Q: How does a binder cover a surface where aromatic rings and exposed backbone lie among lysines and arginines? The target is a plasmid stabilization protein from Hymenobacteraceae, and the starting design is a 94-residue minibinder.

Target: MAKKRIVWTKEARLDFKATLQFYNERDESSDYSRKLANEIFQIIEKLQDNFFLGRQTSDADIRVLVKGTFSIFYEIKEEEILILVIWDTRRNPDELKKYLT

Starting binder: MLSLFEFYLELLDSDEEDPVLNDAINVVETLLRIQDGAGDFDDEDVQKTIEAVVETAKELYEESKTNPKFAEYLIQFVANASETIANLKAKLAQ

The two are predicted to dock like this:
């Protein structure tokens, strides 16, 4: 079975790290963030050979997959699934970027 | 010594556009899933295998920051780790 490679944009990597660290600081523990990360990995692994799991957005090239409070925006490439952003509805991405700048 | 999860967070924080970074991230994500799945199973062979793969990946990634020839070694290692990971997944599914 041909699986597409998962590629994270720089923005997606940094936003995801900030999300995990937010929960680490909230809980003073990584127990929840580890569990969250593994749930996200599980969904992303399914995308490797189920490219159309997410629904199409208004941009024909961009799809979104919702799991719990998270929206995973991705693009299907010929050999890759490109992870564009992971949006946590419990954290405003603009507020997160404010703290990172 | 960094745990696997702490190493993962370090990889995510990298500002580098290194082509091997994504491959290292994918390997570590897979190992985190395997480690999570092996949580209640105290299989010594699985644990030692995960530790060996992680230790090698960390060394090659750190070397690749200063020596680009190690980027090719890391790509080879990642390819070989895929077979090891598949074997671990099969073992855990039994």
């Amino acid at each position: 079975m041909a699986k597409k490679r998962i590629v994270w944009t720089k923005e997606a990597r940094l936003d995801f790290k900030a999300t995990l660290q937010f929960y680490n600081e909230r809980d003073e523990s990584s127990d929840y963030s580890r569990k969250l990360a593994n749930e996200i990995f599980q969904i992303i692994e399914k995308l490797q050979d189920n490219f159309f799991l997410g629904r199409q957005t208004s941009d024909a090239d961009i799809r979104v997959l919702v799991k719990g409070t998270f929206s995973i925006f991705y693009e299907i490439k010929e050999e890759e699934i490109l992870i564009l952003v992971i949006w946590d509805t419990r954290r405003n991405p603009d507020e997160l970027k404010k703290y990172l700048t | 010594m960094l745990s696997l999860f702490e190493f993962y967070l370090e990889l995510l924080d990298s500002d580098e556009e290194d082509p091997v970074l994504n491959d290292a991230i994918n390997v570590v994500e897979t190992l985190l899933r395997i480690q999570d799945g092996a949580g209640d199973f105290d299989d010594e062979d699985v644990q030692k295998t995960i530790e060996a793969v992680v230790e090698t990946a960390k060394e090659l990634y750190e070397e690749s920051k200063t020596n680009p020839k190690f980027a090719e070694y890391l790509i080879q290692f990642v390819a070989n780790a895929s077979e090891t990971i598949a074997n671990l997944k099969a073992k855990l599914a039994q």

A: In general, it must bury nonpolar surface without leaving charges or hydrogen-bonding groups unpartnered. All structures and binding outcomes here are computed predictions, not experimental measurements. Each mutant is compared with the current lead, initially the starting design.

Q: What comes of changing the binder's leucine 11 to tyrosine, leucine 21 to tyrosine and aspartate 36 to threonine?

A: This mutant is predicted to bind far worse. Both leucines only graze target Arg13, while Asp36 rests against target Asn38. The mutant has no reliable docked structure, so the cause is unclear.

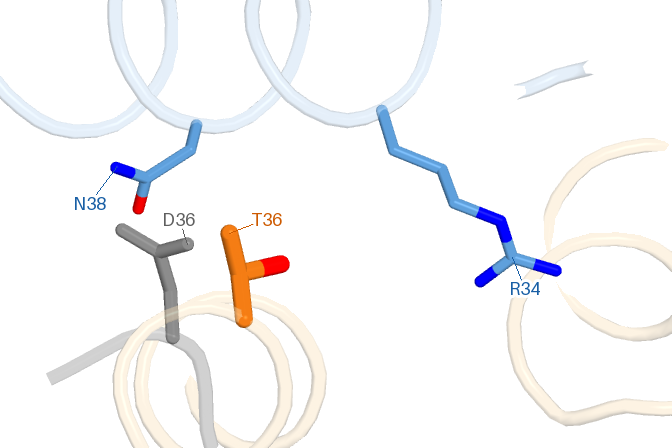
Aspartate 36 to threonine near target Arg34 and Asn38, with the old side chain gray, the new one orange and target residues blue. The close-ups each come from a single predicted structure, whose polar contacts are dashed; the text goes by what most predictions agree on, which may be fewer bonds.

Q: And serine 14 to aspartate, aspartate 23 to asparagine and aspartate 36 to lysine?

A: The calculation strongly disfavors them. Binder Asp23 loses the charge that pairs with target Arg5, and position 36 turns positive near target Arg34. Poorer charge matching is plausible, though the mutant's placement is uncertain.

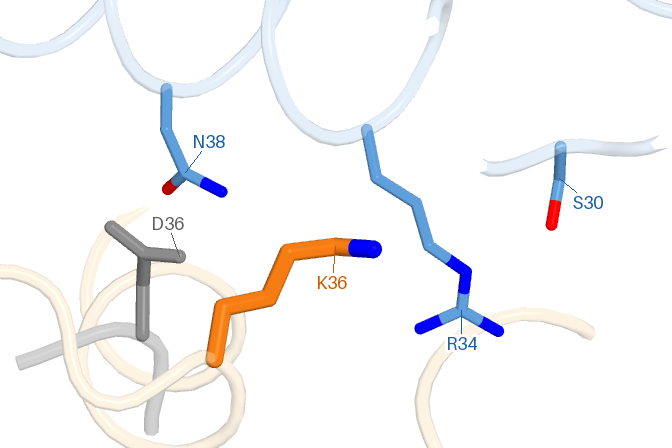
Aspartate 36 to lysine, overlaid on the earlier pose beside target Arg34 and Asn38.

Q: What about serine 3 to tryptophan with asparagine 22 to leucine?

A: This is expected to be a much weaker binder. Ser3 has no lasting target contact, but Asn22 hydrogen-bonds to the backbone of target Ile6 and Trp8. Leucine's side chain cannot, which may explain why no convincing complex emerges.

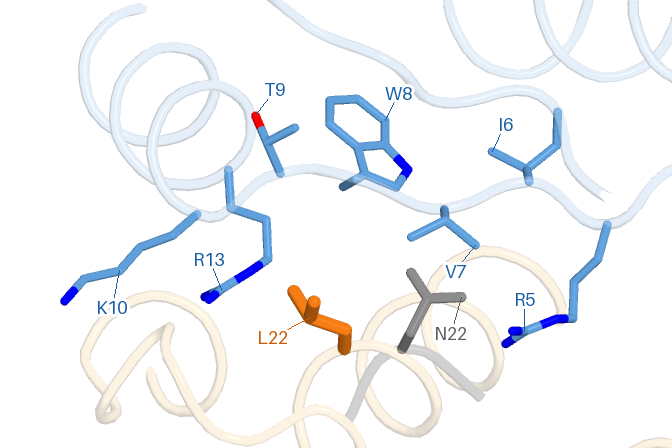
Asparagine 22 to leucine, overlaid on the earlier pose near target Ile6, Val7 and Trp8.

Q: Glutamate 17 to methionine, glutamate 29 to lysine and leucine 32 to proline?

A: Predicted binding is far worse. In the current lead, Glu29 hydrogen-bonds to target Trp8 and joins Leu32 against target Phe41. Proline could disrupt the binder's second helix, but there is no dependable model to separate the effects.

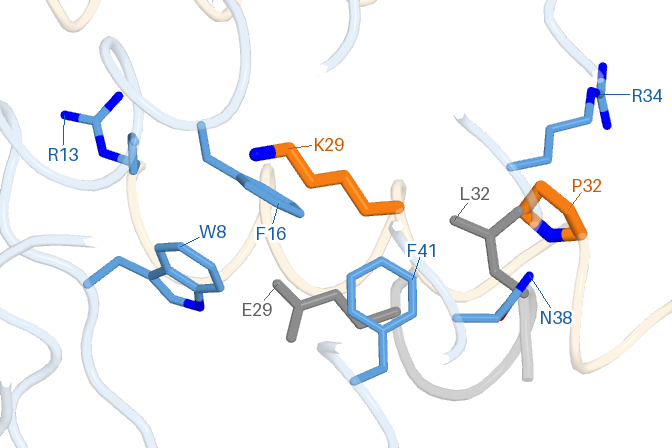
Glutamate 29 to lysine and leucine 32 to proline, superimposed on the earlier pose by target Trp8 and Phe41.

Q: How does aspartate 13 to tryptophan fare alone?

A: It is predicted to bind worse. Asp13, in the binder's first helix, forms a salt bridge with target Lys17. The mutant cannot be placed reliably, but a bulky neutral ring presumably forfeits that attraction.

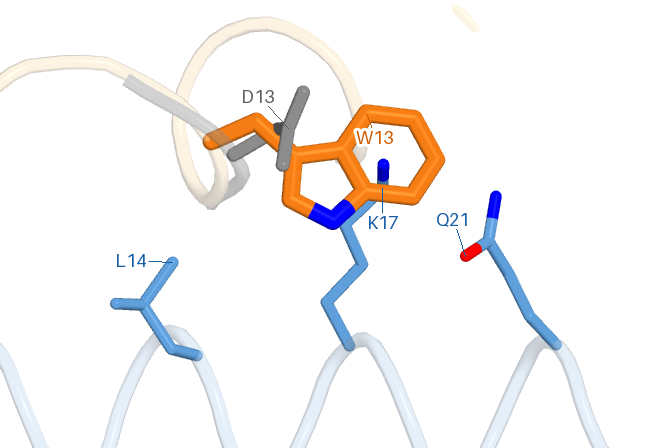
Aspartate 13 to tryptophan, overlaid on the earlier pose near target Lys17.

Q: Leucine 9 to arginine, leucine 12 to tyrosine and asparagine 22 to tyrosine?

A: These are heavily disfavored by the calculation. Binder Leu9 touches target Leu20, and binder Leu12 lies along target Arg13 and Lys17. The new arrangement is unresolved; added charge and bulk may spoil that fit, and Asn22's amide goes too.

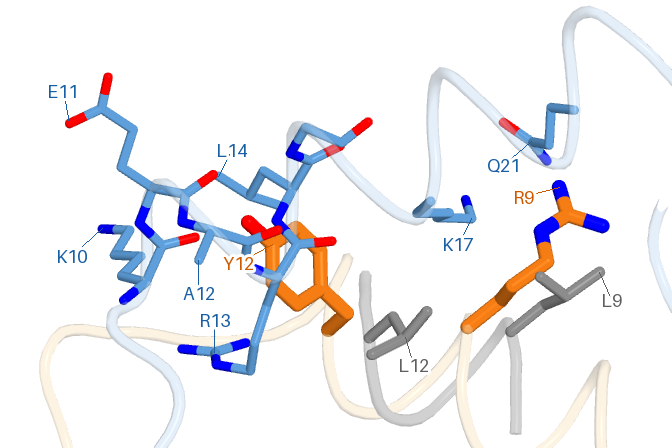
Leucine 12 to tyrosine and leucine 9 to arginine, set on the earlier pose by target Arg13 and Lys17.

Q: What of aspartate 13 to glutamine, leucine 21 to tyrosine and glutamate 29 to tryptophan?

A: A weaker binder is expected. The acids that engage target Lys17 and Trp8 both disappear. Either loss could matter, but the new contacts are too uncertain to interpret.

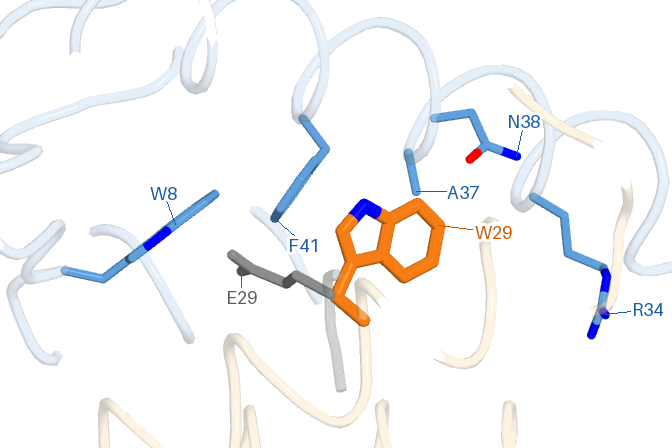
Glutamate 29 to tryptophan near target Trp8 and Phe41.

Q: And leucine 21 to tryptophan by itself?

A: It is predicted to bind about as well, and is not kept. Leu21 merely brushes target Arg13, and tryptophan finds no steady partner. Hydrogen bonds from binder Leu12 and Ser14 to target Arg13, and from binder Glu29 to target Trp8, drop out, so the contacts do not fully explain the tie.

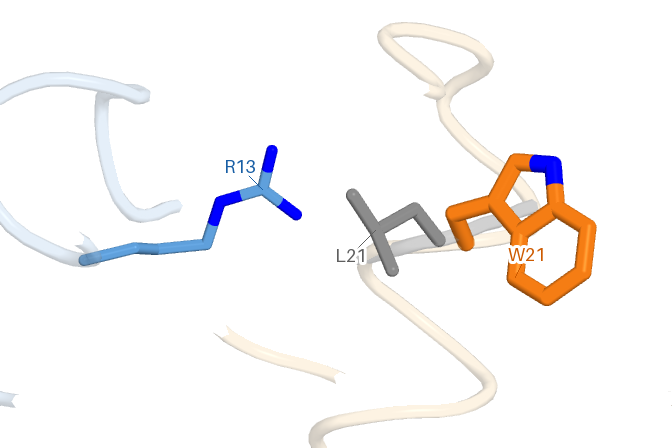
Leucine 21 to tryptophan beside target Arg13.

Q: Phenylalanine 5 to aspartate, aspartate 13 to tyrosine and glutamate 29 to methionine?

A: This mutant is disfavored by the calculation. Binder Phe5 nestles among target Leu20, Ser30, Ser33 and Arg34, a space aspartate probably fills poorly. The acids at 13 and 29 also go, and no trustworthy structure apportions the blame.

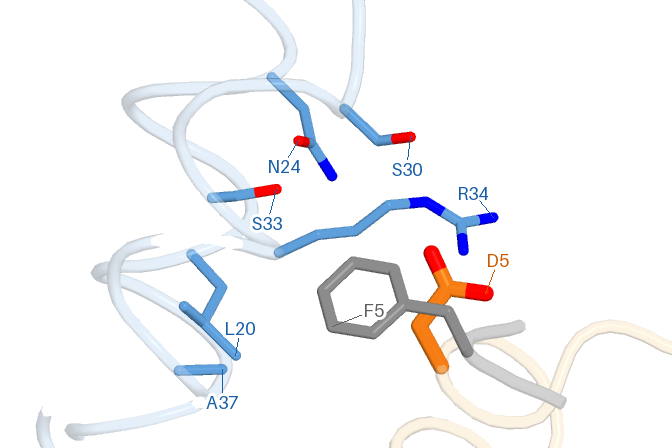
Phenylalanine 5 to aspartate, overlaid on the earlier pose among target Leu20, Ser33 and Arg34.

Q: What happens with asparagine 22 to glutamine and arginine 33 to alanine?

A: It is predicted to bind worse. Binder Arg33 lies across target Phe41 and Gln42 and pairs with Glu45, beyond alanine's reach. Glutamine keeps Asn22's amide but may hold it too far out. With the docking unsettled, both explanations are tentative.

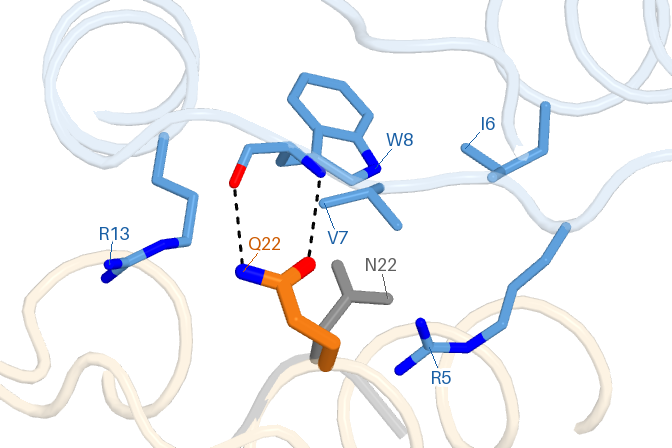
Asparagine 22 to glutamine near target Ile6, Val7 and Trp8.

Q: Aspartate 13 to threonine with isoleucine 25 to glutamate?

A: A much weaker binder is expected. Threonine cannot form the salt bridge to target Lys17, and a charge replaces the nonpolar side chain against target Arg13. Both may contribute, though the model settles on no clear binding mode.

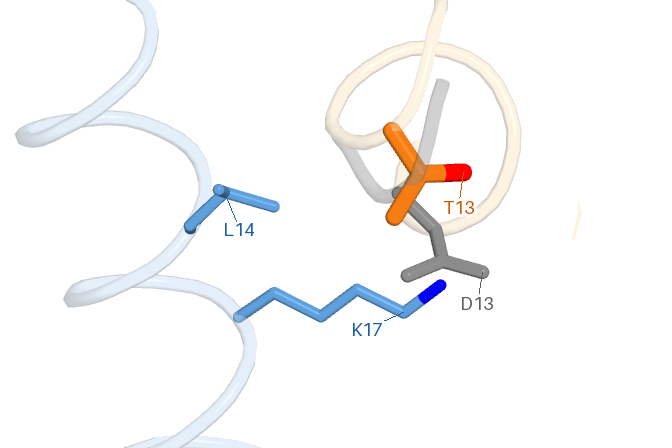
Aspartate 13 to threonine beside target Leu14 and Lys17.

Q: Phenylalanine 5 to tyrosine with glutamine 47 to glutamate?

A: This mutant is predicted to bind better and becomes the current lead. Tyr5 keeps a ring against target Ser30 and Arg34 and adds a hydrogen bond to Ser33. Binder Asp36 now forms a salt bridge with target Arg34 and a hydrogen bond with target Asn38, which binder Ala38 also touches. Position 47 stays off the interface, so tyrosine seems the likelier cause, although it is not tested alone.

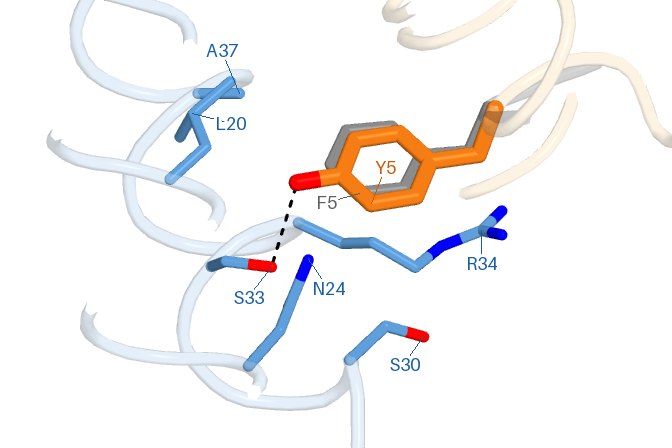
Phenylalanine 5 to tyrosine among target Ser30, Ser33 and Arg34.

Q: How about aspartate 15 to leucine, leucine 21 to glutamine and asparagine 22 to tryptophan?

A: The calculation strongly disfavors this mutant. It removes the loop acid paired with target Lys10 and the amide that grips the target's strand, possibly why no credible complex results.

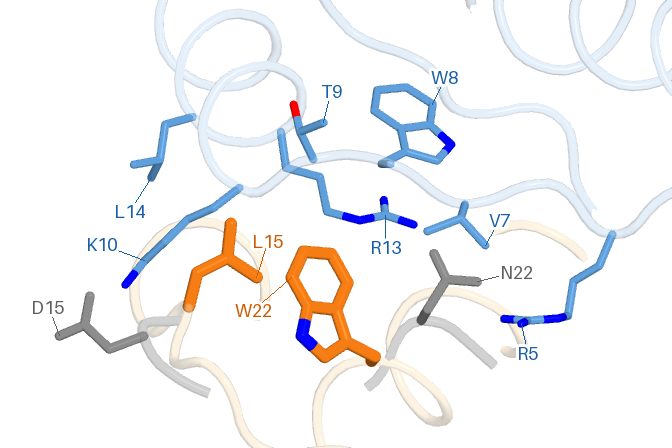
Asparagine 22 to tryptophan and aspartate 15 to leucine near target Trp8, Lys10 and Arg13.

Q: Aspartate 13 to tryptophan again, now with arginine 33 to threonine?

A: It is predicted to bind far worse. Neither replacement can keep the old salt bridges, to target Lys17 and Glu45. The geometry is uncertain, but the larger setback than with tryptophan alone hints that Arg33 matters, albeit in a different lead.

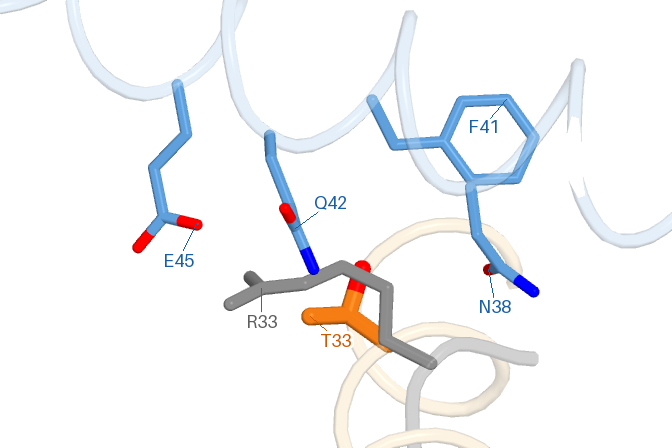
Arginine 33 to threonine near target Phe41, Gln42 and Glu45.

Q: Aspartate 13 to glutamate, isoleucine 25 to leucine and glutamate 29 to glutamine?

A: This is expected to be a stronger binder, and all three changes carry forward. Glu13 retains the salt bridge to target Lys17. Leu25 settles against target Trp8 and Arg13, where the previous lead's isoleucine only skims Arg13. Gln29 stays on target Phe41 without the hydrogen bond to Trp8. Binder Leu9 and Leu12 also reach target Lys17 and Phe16, respectively. Closer packing may be responsible, but no single change can be credited.

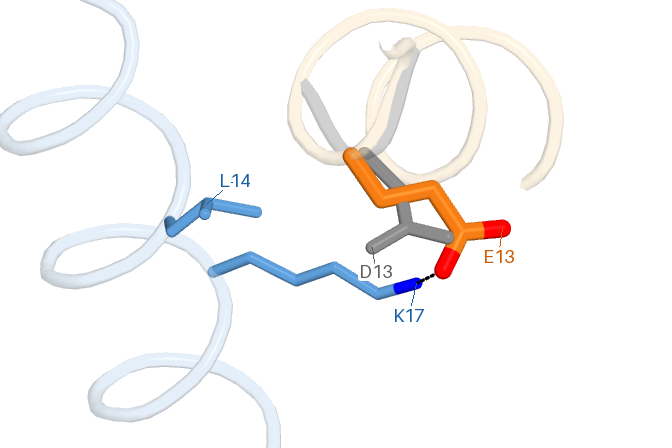
Aspartate 13 to glutamate beside target Leu14 and Lys17.

Q: What does glutamate 13 to proline do?

A: It is disfavored by the calculation. Proline still touches target Lys17 but loses the salt bridge, and binder Leu11 loses its backbone hydrogen bond to target Arg13. Contacts gained with target Lys17 and Gln42 apparently do not compensate. As with tryptophan, the missing charge is a likely cause.

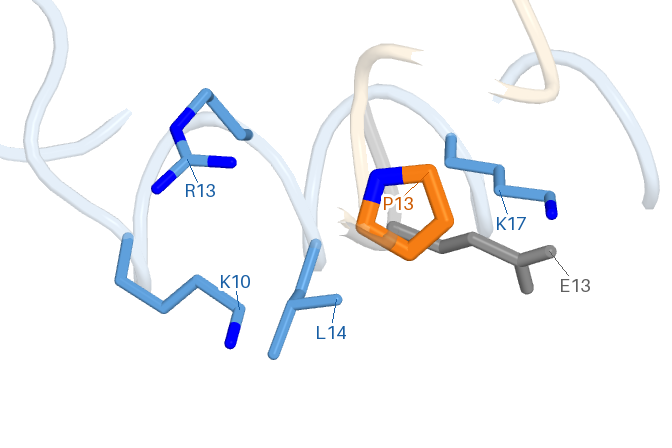
Glutamate 13 to proline near target Arg13 and Lys17.

Q: Leucine 12 to histidine with glutamine 29 to phenylalanine?

A: Predicted binding is much worse. Binder Leu12 sits among target Arg13, Phe16 and Lys17, where polar histidine may fit badly, and phenylalanine could crowd target Phe41. No firm structure is available to check either idea.

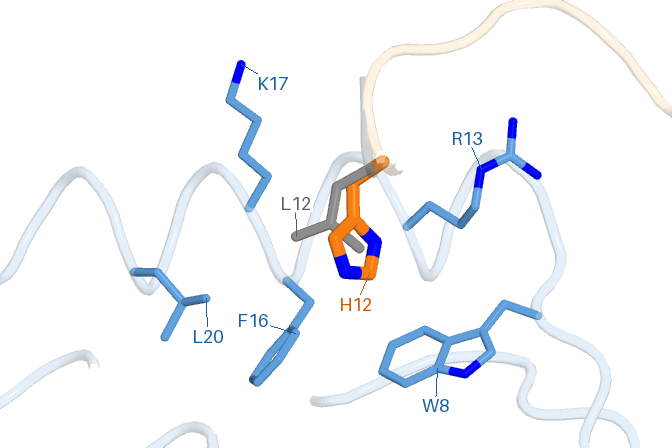
Leucine 12 to histidine among target Arg13, Phe16 and Lys17.

Q: Asparagine 22 to glutamate, aspartate 23 to glutamate and leucine 25 to phenylalanine?

A: This is expected to be a far weaker binder. Positions 22 and 23 let go of the target's strand, binder Asn26 loses its bond to target Ile6, and Phe25 touches target Arg13 but not Trp8. Release of the strand probably explains much of the decline.

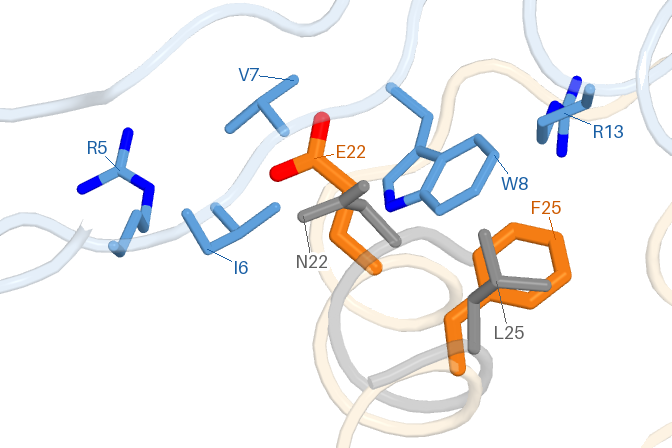
Asparagine 22 to glutamate and leucine 25 to phenylalanine near target Ile6, Trp8 and Arg13.

Q: And glutamate 51 to lysine?

A: It is predicted to bind far better and becomes the current lead. Neither residue, in the binder's third helix, makes steady contact with the target. Binder Arg33 regains contact with target Gln42, but that hardly explains so large an effect.

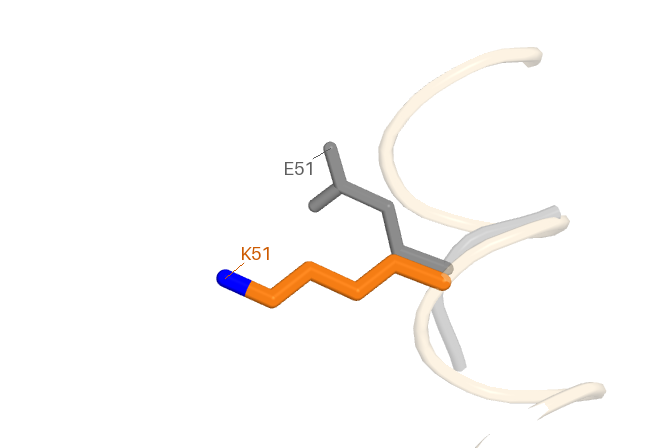
Glutamate 51 to lysine, with no target residue close enough to draw.

Q: Which design comes out best overall?

A: That one, which is expected to be a far stronger binder than the start. It carries Tyr5, Glu13, Leu25, Gln29, Glu47 and Lys51, and its interface is modelled with confidence.

Final binder: MLSLYEFYLELLESDEEDPVLNDALNVVQTLLRIQDGAGDFDDEDVEKTIKAVVETAKELYEESKTNPKFAEYLIQFVANASETIANLKAKLAQ

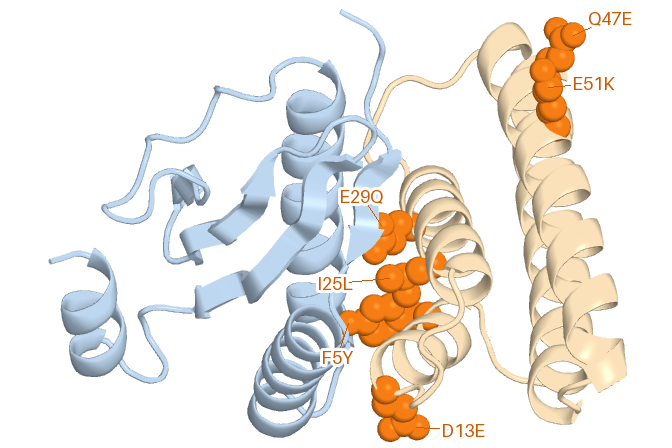
The final complex, with the target pale blue, the binder pale orange and side chains that differ from the start as orange spheres.

Q: So what does this target want from a binder?

A: The predictions favor nonpolar packing bordered by matched charges. Binder Tyr8, Leu9, Leu12, Leu25 and Leu32 cover target Trp8, Phe16, Leu20 and Phe41, with Gln29 alongside. Position 5 suits a ring with a hydroxyl for target Ser33. Binder Asn22 and Asn26 offer short amides to the target's strand, while the backbone at the end of the first helix and in the following loop holds target Arg13.

Around these, the favored design places acids at 13, 15, 23 and 36 opposite target Lys17, Lys10, Arg5 and Arg34, respectively, and Arg33 opposite target Glu45. Lysine at binder position 51 is strongly favored, for unclear reasons.

The calculations argue against removing the acid at 13. Every mutant replacing Asn22, Leu12 or Arg33 is also disfavored, though always alongside other changes, as is each with a new proline in an interface helix. Extra bulk at 21 brings no predicted gain, and the interface changes that are kept stay close to the original size and shape.